# Shaping a nanobody against an RloB domain

A tryptophan lies on a strand of our target, the only strand residue in a site otherwise built from helices and loops. The target is an RloB domain-containing protein from Brevundimonas, possibly just one domain of it, and the binder is a nanobody of 122 residues. Every structure and binding outcome you will meet here came from computation, and none was measured.

Here is the target: MSRRPAHIPQRVPIFVACEGDSEAAYVSFLRALADDANLPVHIHIEPFPAGVGDPLARVERAKLRLRQLRLQRGVFGRRFILLDSDQLELARDRGERAVRLAHQEGIELIWQRPCHEAFLLRHLPHRADRHPASARDALRVLQRDWETYAKPMTRLQLAARLDLESVYRAARVEPDLATLLRVIGLTGFE

And here is the starting nanobody: QVQLQESGGGLVQAGGSLRLSCAVSGSSISFHFLDWYRQAPGKQRELVASLGIFGVTKYADSVKGRFTITRDNAKNTVYLQMNSLKPEDTAVYYCHAFLVFRSPGDDSNNYWGQGTQVTVSS

A model of the two together, with the target as the first chain:
Amino acid sequence: MSRRPAHIPQRVPIFVACEGDSEAAYVSFLRALADDANLPVHIHIEPFPAGVGDPLARVERAKLRLRQLRLQRGVFGRRFILLDSDQLELARDRGERAVRLAHQEGIELIWQRPCHEAFLLRHLPHRADRHPASARDALRVLQRDWETYAKPMTRLQLAARLDLESVYRAARVEPDLATLLRVIGLTGFE
Amino acid sequence: QVQLQESGGGLVQAGGSLRLSCAVSGSSISFHFLDWYRQAPGKQRELVASLGIFGVTKYADSVKGRFTITRDNAKNTVYLQMNSLKPEDTAVYYCHAFLVFRSPGDDSNNYWGQGTQVTVSS
């Protein structure tokens, strides 16, 4: 007997640019959660080299990649970029230009305040209100609460420590993450 | 709709103190750059103090050590404490916010208050 074709819902194409392997692993983890929930999304993960450029350079690179991908496969429904916010204060003019350029290009910013490790820290139980002052402090505090944390983490290593409840916990205090999760369809934090 | 409203200006003798307040509505100040500018008659508007998202402060050289920018997130208000005031500090003082977060209906990243007059007499 032949199998009948399954109904395949039309997928919502979502572009997510990531600063490096750590953010790409995190977005891959979110994609796995969306797949487990049978959500009709396609998440394109666009990794950028870690430690290269500032927020403006990264938004400019995302703009270029979106133009290239549009020529090859059409447009994404939503466009996101994960950025560390600590560099905003070091070069404020360039940070302001990054925000304006993102608005012009329809790229939504997901700010990690001050950095990715602080963002991850707020996923842990009883840590959602923690605000390390620097990237160095964030890493130190994260490693005390997550002894196996090592940069970069793989998707599977993240999944060993985090789950959907962890992501929902963070979304209640991370408005930009909340926006991404609503677009994906992971809305149990509301 | 983000709105900024300054208060606390007035007339004060040289050597005196004033505290300016800027109440912000329509957005949380926790995620924005917050500044005080001033404009004396016939002069360009100039930055006086800035407060970054992580609490980093910067001051114009002319006010360093005399002025302090702070915020109260619970009241969604930013302050400028002005001590040891000089006649040269006479100006209209403006509160300014740069919005880091995007709003779907917001085409501007910059919001200004209406200004509050500070006059320092000899």
């Amino acid at each position: 007997m032949s199998r009948r074709p399954a109904h395949i819902p039309q997928r919502v194409p979502i572009f997510v640019a990531c600063e490096g392997d750590s953010e790409a692993a995190y977005v891959s983890f979110l994609r796995a959660l969306a797949d487990d929930a049978n959500l009709p999304v396609h998440i394109h993960i666009e990794p950028f080299p870690a430690g290269v450029g500032d927020p403006l350079a990264r938004v400019e690179r995302a703009k270029l990649r979106l133009r290239q991908l549009r020529l090859q496969r059409g447009v994404f429904g939503r466009r996101f970029i994960l950025l560390d916010s600590d560099q905003l204060e070091l070069a404020r003019d360039r940070g302001e230009r990054a925000v304006r350029l993102a608005h012009q290009e329809g790229i939504e910013l997901i700010w990690q305040r001050p950095c990715h490790e602080a963002f991850l820290l707020r996923h842990l139980p009883h840590r959602a209100d923690r605000h390390p002052a620097s990237a160095r402090d964030a890493l130190r505090v994260l490693q005390r609460d997550w002894e196996t944390y090592a940069k970069p983490m793989t998707r599977l290593q993240l999944a060993a420590r985090l789950d959907l409840e962890s992501v929902y916990r963070a979304a209640r205090v991370e408005p930009d993450l909340a926006t991404l999760l609503r677009v994906i369809g992971l809305t149990g934090f509301e | 709709q983000v709105q900024l409203q300054e208060s606390g200006g007035g007339l004060v003798q040289a050597g005196g103190s004033l505290r300016l307040s800027c109440a912000v509505s329509g957005s949380s100040i926790s995620f924005h750059f917050l500044d005080w500018y001033r404009q004396a008659p016939g002069k360009q508007r100039e930055l006086v103090a800035s407060l970054g998202i992580f609490g980093v402060t910067k001051y114009a050289d002319s006010v360093k050590g005399r002025f302090t920018i702070t915020r109260d997130n619970a009241k969604n208000t930013v302050y400028l404490q002005m001590n040891s005031l000089k006649p040269e500090d006479t100006a209209v003082y403006y509160c300014h916010a740069f919005l880091v977060f995007r709003s779907p209906g917001d085409d501007s990243n910059n919001y200004w208050g209406q200004g509050t007059q500070v006059t320092v007499s000899s």

Numbering runs sequentially along each chain, without an antibody scheme. In the starting model, the nanobody's CDR1 reached the target's Leu88, Arg92 and Arg113, its CDR2 gathered around Glu89, and its CDR3 covered Val99 and that tryptophan, Trp111. Each trial began from the best design so far.

## 1. S50T, I53T and V100A

Let's begin with three swaps at once. In the binder's CDR2, Ser50 grazed the target's Arg92, and Ile53 made a backbone hydrogen bond to Glu89. In CDR3, Val100 rested against Leu88 and Trp111.

For this variant, predicted affinity fell relative to the starting design, and no dependable binding arrangement emerged. Alanine may have left too little hydrophobic surface against Trp111, but either threonine could also have contributed. We kept the starting design.

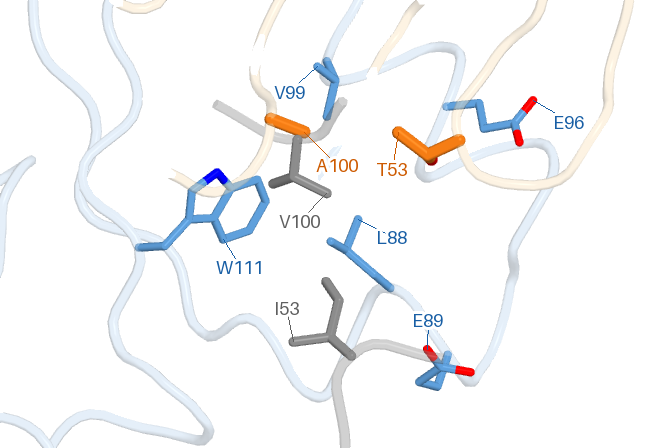
V100A and I53T near the target's Leu88, Glu89 and Trp111, with old side chains in gray, new ones in orange and target residues in blue. Only one of the repeated predictions is pictured each time, with dashes for its possible hydrogen bonds; some don't hold up in repeat predictions, and the text doesn't count them.

## 2. I53V

This swap shortened the binder's Ile53, whose backbone bonded to the target's Glu89.

The computed effect was neutral for binding. Valine preserved the bond, presumably because a backbone interaction did not need the extra methyl group. The swap was not retained.

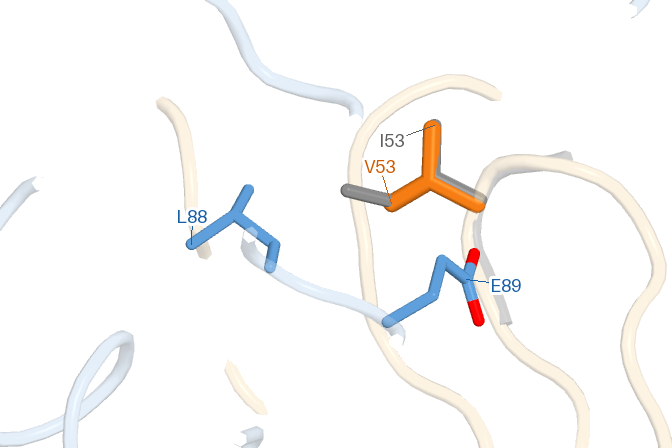
I53V beside the target's Leu88 and Glu89.

## 3. N109M

Now to CDR3, where the binder's Asn109 only brushed Val99 and His103 on a target helix.

With methionine there, engagement was predicted to be preserved. It settled against Val99 and Arg100, and the binder's Phe33 gained Glu96, while its Val100 lost Leu88. Those changes may have offset one another, and we left the swap behind.

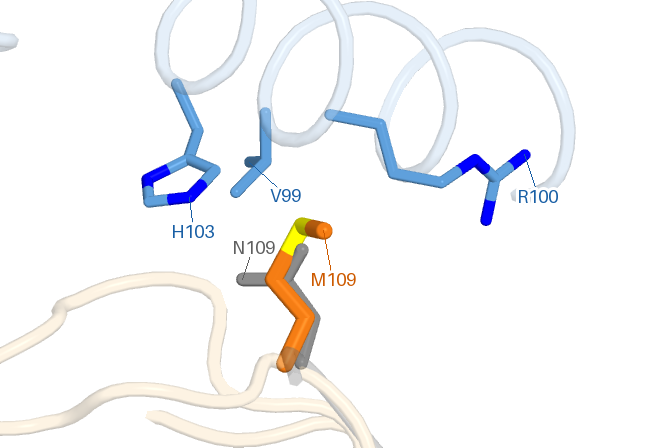
N109M with the target's Val99, Arg100 and His103.

## 4. F98K

The binder's Phe98, also in CDR3, lay against the target's Glu96 and Val99.

Lysine made the binder far inferior in predicted binding, and the complex could not be modelled reliably. You might have expected it to pair with Glu96. But it surrendered a broad nonpolar face and probably brought positive charge near the target's Arg92 and Arg100. Phenylalanine stayed.

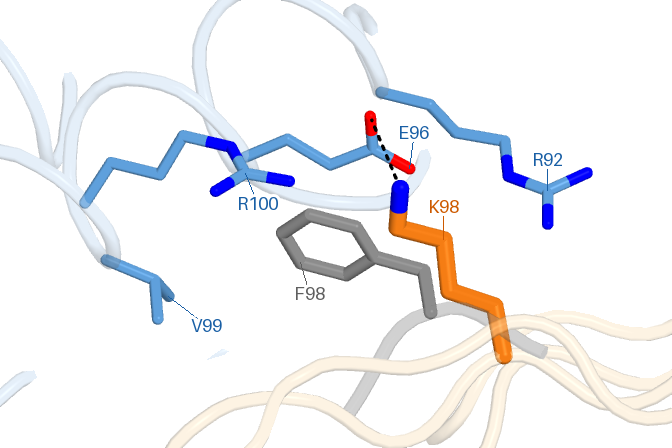
F98K amid the target's Arg92, Glu96, Val99 and Arg100.

## 5. N109F

We return to the binder's Asn109 and its light touch on the target's Val99 and His103.

For the phenylalanine variant, predicted affinity rose. The ring lay against Val99, Arg100 and His103 together. Methionine had not engaged the histidine, so a wide, flat side chain seemed to cover this helical surface better. N109F became the best design so far.

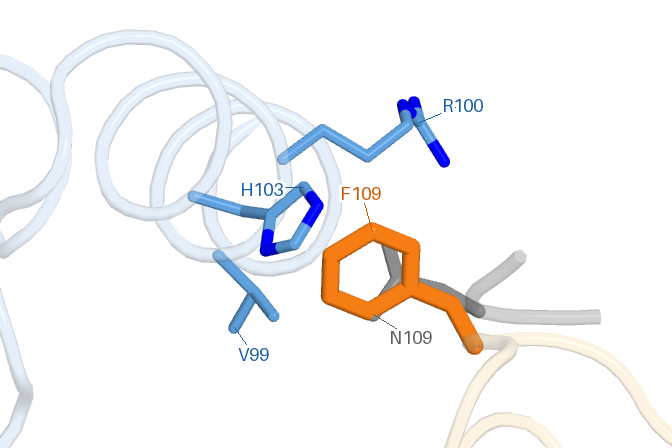
N109F alongside the target's Val99, Arg100 and His103.

## 6. V56R

In CDR2, the binder's Val56 leaned on the target's Glu89.

The swap came out neutral for modelled binding. Arginine made a backbone hydrogen bond to Glu89, but no salt bridge appeared. An opposite charge nearby was apparently not enough, and we kept valine.

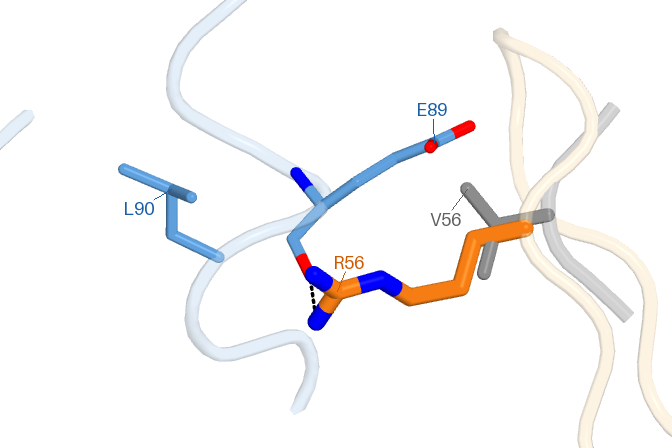
V56R near the target's Glu89 and Leu90.

## 7. D35S

The binder's Asp35, in CDR1, formed a salt bridge with the target's Arg92.

With serine, engagement was predicted to be severely impaired, and the nanobody found no convincing placement. Serine is shorter and uncharged, so the arginine likely lost its counter-charge within the interface. Aspartate remained.

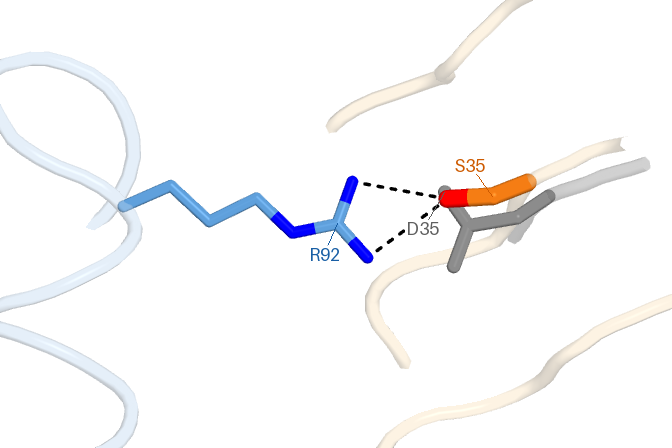
D35S opposite the target's Arg92.

## 8. G52S, V56I and F101H

In the binder's CDR2, Gly52 skimmed the target's Glu89 and Val56 rested on it. In CDR3, Phe101 lay against Trp111 and Arg113.

These swaps left the binder on par with the best design so far in predicted binding. Ser52 hydrogen-bonded to Glu89 and Ile56 maintained the packing, but Ile53 lost its backbone bond. His101 traded the old ring contacts for a hydrogen bond to the target's Asp176. Gains and losses may have balanced, and none of the swaps went forward.

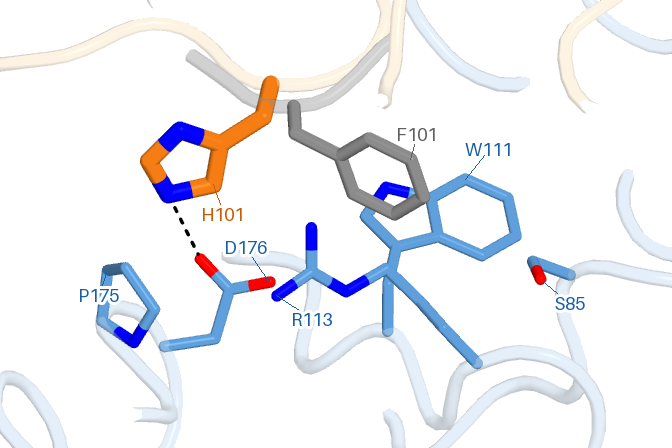
F101H among the target's Trp111, Arg113 and Asp176.

## 9. F98K

This swap came up again, now with Phe109 in the binder. Phe98 still sat against the target's Glu96 and Val99.

Predicted affinity fell steeply, again with no trustworthy complex. The added ring at 109 evidently could not make up for lysine at 98, and the variant was dropped.

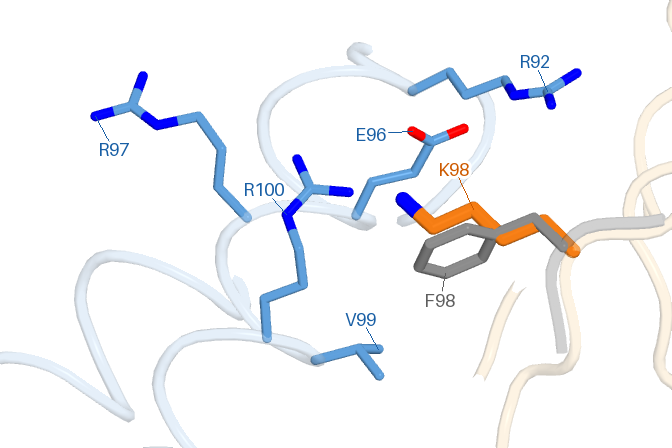
The F98K variant laid onto the earlier design's pose, near the target's Glu96, Val99 and Arg100.

## 10. F33P

Back in CDR1, the binder's Phe33 nestled against the target's Leu88 and Arg92.

The computed effect was strongly unfavorable, and the binding geometry became uncertain. Proline removed the aromatic surface and constrained the backbone, possibly disturbing nearby Asp35 as well. We kept phenylalanine.

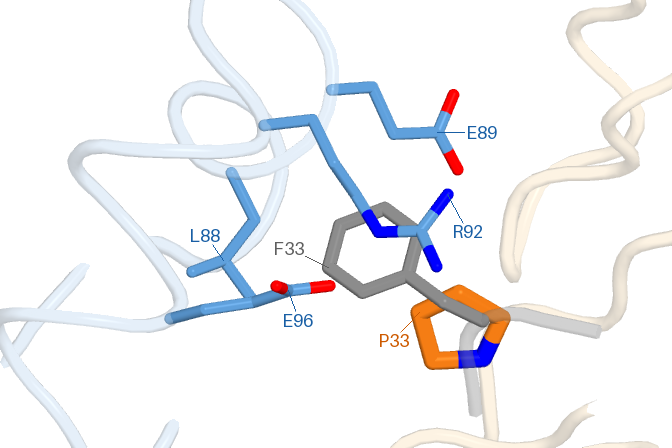
F33P with the target's Leu88, Glu89, Arg92 and Glu96.

## 11. F33Y, G55F and F109Q

Here each of the binder's CDRs changed. Phe33 touched the target's Leu88 and Arg92, Gly55 grazed Glu89, and Phe109 covered Val99, Arg100 and His103.

Engagement was expected to be badly impaired, with no reliable placement. Glutamine gave up a useful ring, replacing glycine may have strained CDR2, and tyrosine's hydroxyl may have lacked room. We could not separate these possibilities, and all three swaps were discarded.

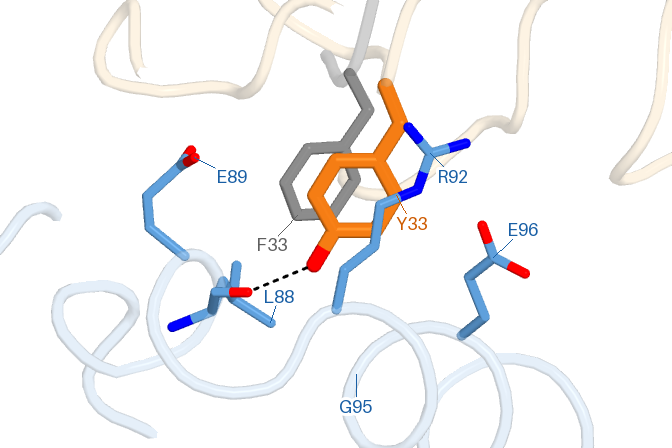
F33Y near the target's Leu88, Arg92 and Glu96.

## 12. F101L

The binder's Phe101 lay against the target's Trp111 and Arg113.

Leucine left predicted binding on par with the best design so far. Yet it lost both partners and merely brushed Pro175 and Asp176, which suggests that this ring contributed less than its contacts implied. The swap was not adopted.

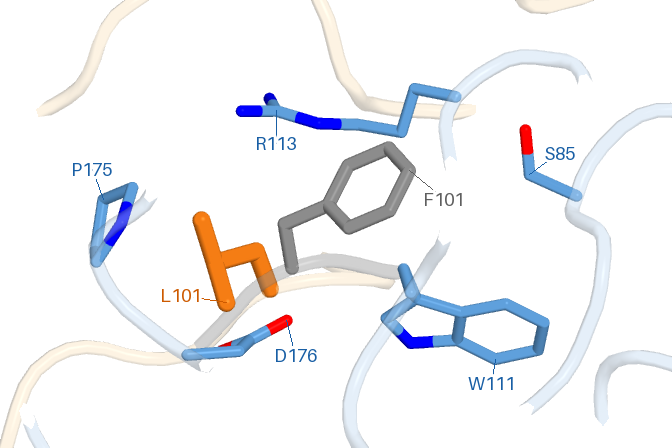
F101L among the target's Trp111, Arg113, Pro175 and Asp176.

## 13. F31N

In CDR1, the binder's Phe31 rested against Arg113 on a target loop.

For this variant, predicted affinity rose sharply. Asparagine hydrogen-bonded to Arg113, which plausibly suited a small polar partner better than a bulky ring.

Other contacts shifted too. The binder's Phe101 picked up Leu88 as Phe33 released it, Val100 left Trp111, and Arg102 exchanged a hydrogen bond to His103 for contact with Val99. The new bond may therefore have been only part of the explanation. F31N joined N109F in the best design so far.

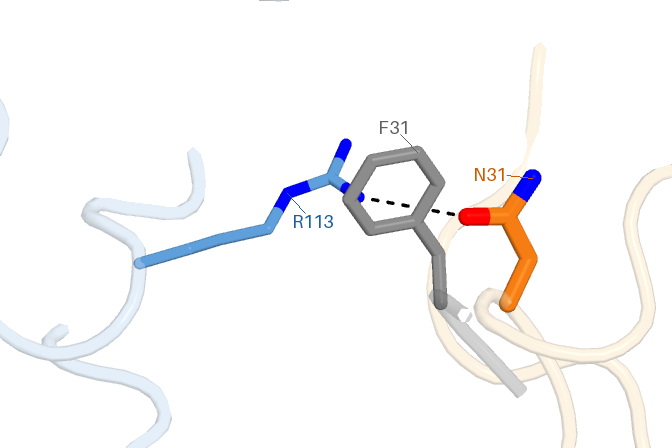
F31N beside the target's Arg113.

## 14. L34W, D107E and F109A

The binder's Leu34, in CDR1, had only slight contact with the target's Arg92. In CDR3, Asp107 had no lasting partner on the target, while Phe109 spanned Val99, Arg100 and His103.

The combination was strongly unfavorable for modelled binding and gave no credible complex. Alanine removed the ring, and tryptophan may have crowded the nanobody's core between Phe33 and Asp35. No single swap could be blamed, and none was kept.

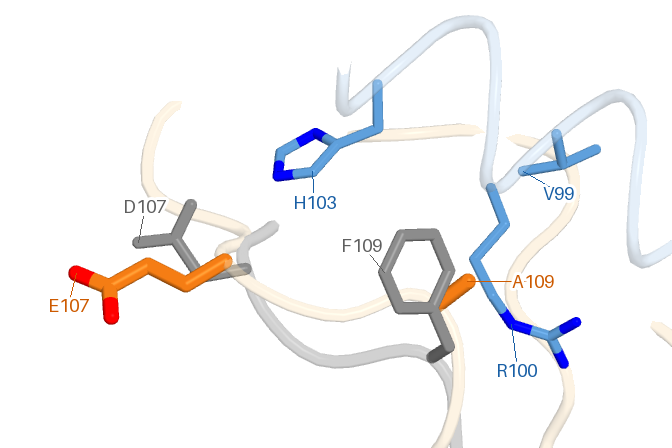
F109A and D107E, with the target's Val99, Arg100 and His103.

## 15. I53V, F54Y and S103R

In the binder's CDR2, Ile53 and Phe54 both made backbone bonds to the target's Glu89, and the ring sat against Ser85, Asp86, Glu89 and Pro114. In CDR3, Ser103 made no persistent contact with the target.

With these swaps, engagement was predicted to be enhanced. Val53 and Tyr54 kept the old contacts, and tyrosine added a hydrogen bond to Ser85. The binder's Arg103 reached another target helix, forming a salt bridge with Asp176, lying against Pro175, and hydrogen-bonding to Thr179 and the Pro175 backbone. It also came close to the like-charged Arg182.

Elsewhere, the binder's Ser30 gained a backbone bond to Arg113, Phe33 regained Leu88, and Gly55 lost a backbone bond to Glu89. Since I53V alone had looked neutral, tyrosine, arginine or both probably supplied the gain. All three went forward.

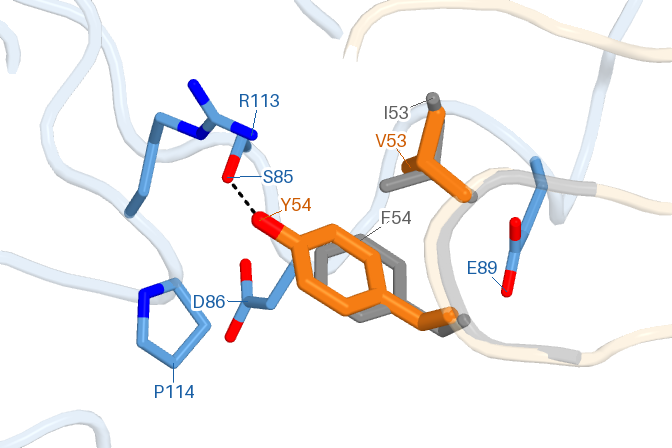
F54Y and I53V near the target's Ser85, Asp86, Glu89 and Pro114.

## 16. F33A, D35E and Y54L

The binder's Phe33 touched the target's Leu88, Arg92 and Glu96, and Asp35 paired with Arg92. Tyr54 lay among Ser85, Asp86, Glu89 and Pro114, bonding to the serine and, through its backbone, to Glu89.

These swaps made the binder far inferior in predicted binding, and it docked differently. Ala33 held no stable contact, Glu35 paired with the target's Arg100, and Leu54 moved onto Leu88, Arg92 and Glu96, with backbone bonds to the latter two. Removing two rings while lengthening the acid probably undid the original fit. The variant was rejected.

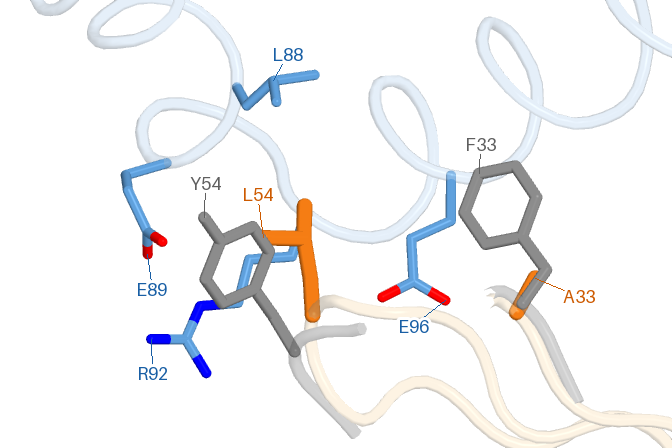
Y54L and F33A near the target's Leu88, Arg92 and Glu96, with the old binder laid onto the new pose.

## What this target wants

The best design overall came from trial 15 and carried F31N, I53V, F54Y, S103R and N109F. It was predicted to bind far better than the start, with a confidently modelled interface.

Here is its sequence: QVQLQESGGGLVQAGGSLRLSCAVSGSSISNHFLDWYRQAPGKQRELVASLGVYGVTKYADSVKGRFTITRDNAKNTVYLQMNSLKPEDTAVYYCHAFLVFRRPGDDSFNYWGQGTQVTVSS

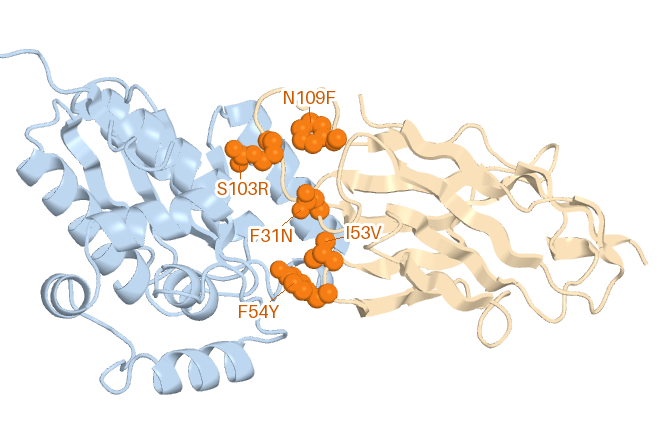
The final complex, with the target in pale blue, the binder in pale orange and the side chains that differ from the start as orange spheres.

So what should you take away? The predictions favored a binder with aspartate at 35 facing the target's Arg92, and phenylalanines along the neighboring helical surface: 33 at Leu88 and Arg92, 98 at Glu96 and Val99, and 109 at Val99, Arg100 and His103. They also favored a small polar asparagine at 31 for Arg113. Tyrosine at 54 near Ser85 and arginine at 103 near Asp176 looked helpful, though they were never tested separately.

Binder positions 53, 56 and 101 tolerated some change, with CDR2 meeting Glu89 largely through backbone bonds. The predictions argued against serine at 35, lysine at 98 and proline at 33, and more tentatively against combinations that stripped rings from the interface. As for Trp111, the binder's Phe101 still lay against it, but leucine could give up that contact at little computed cost.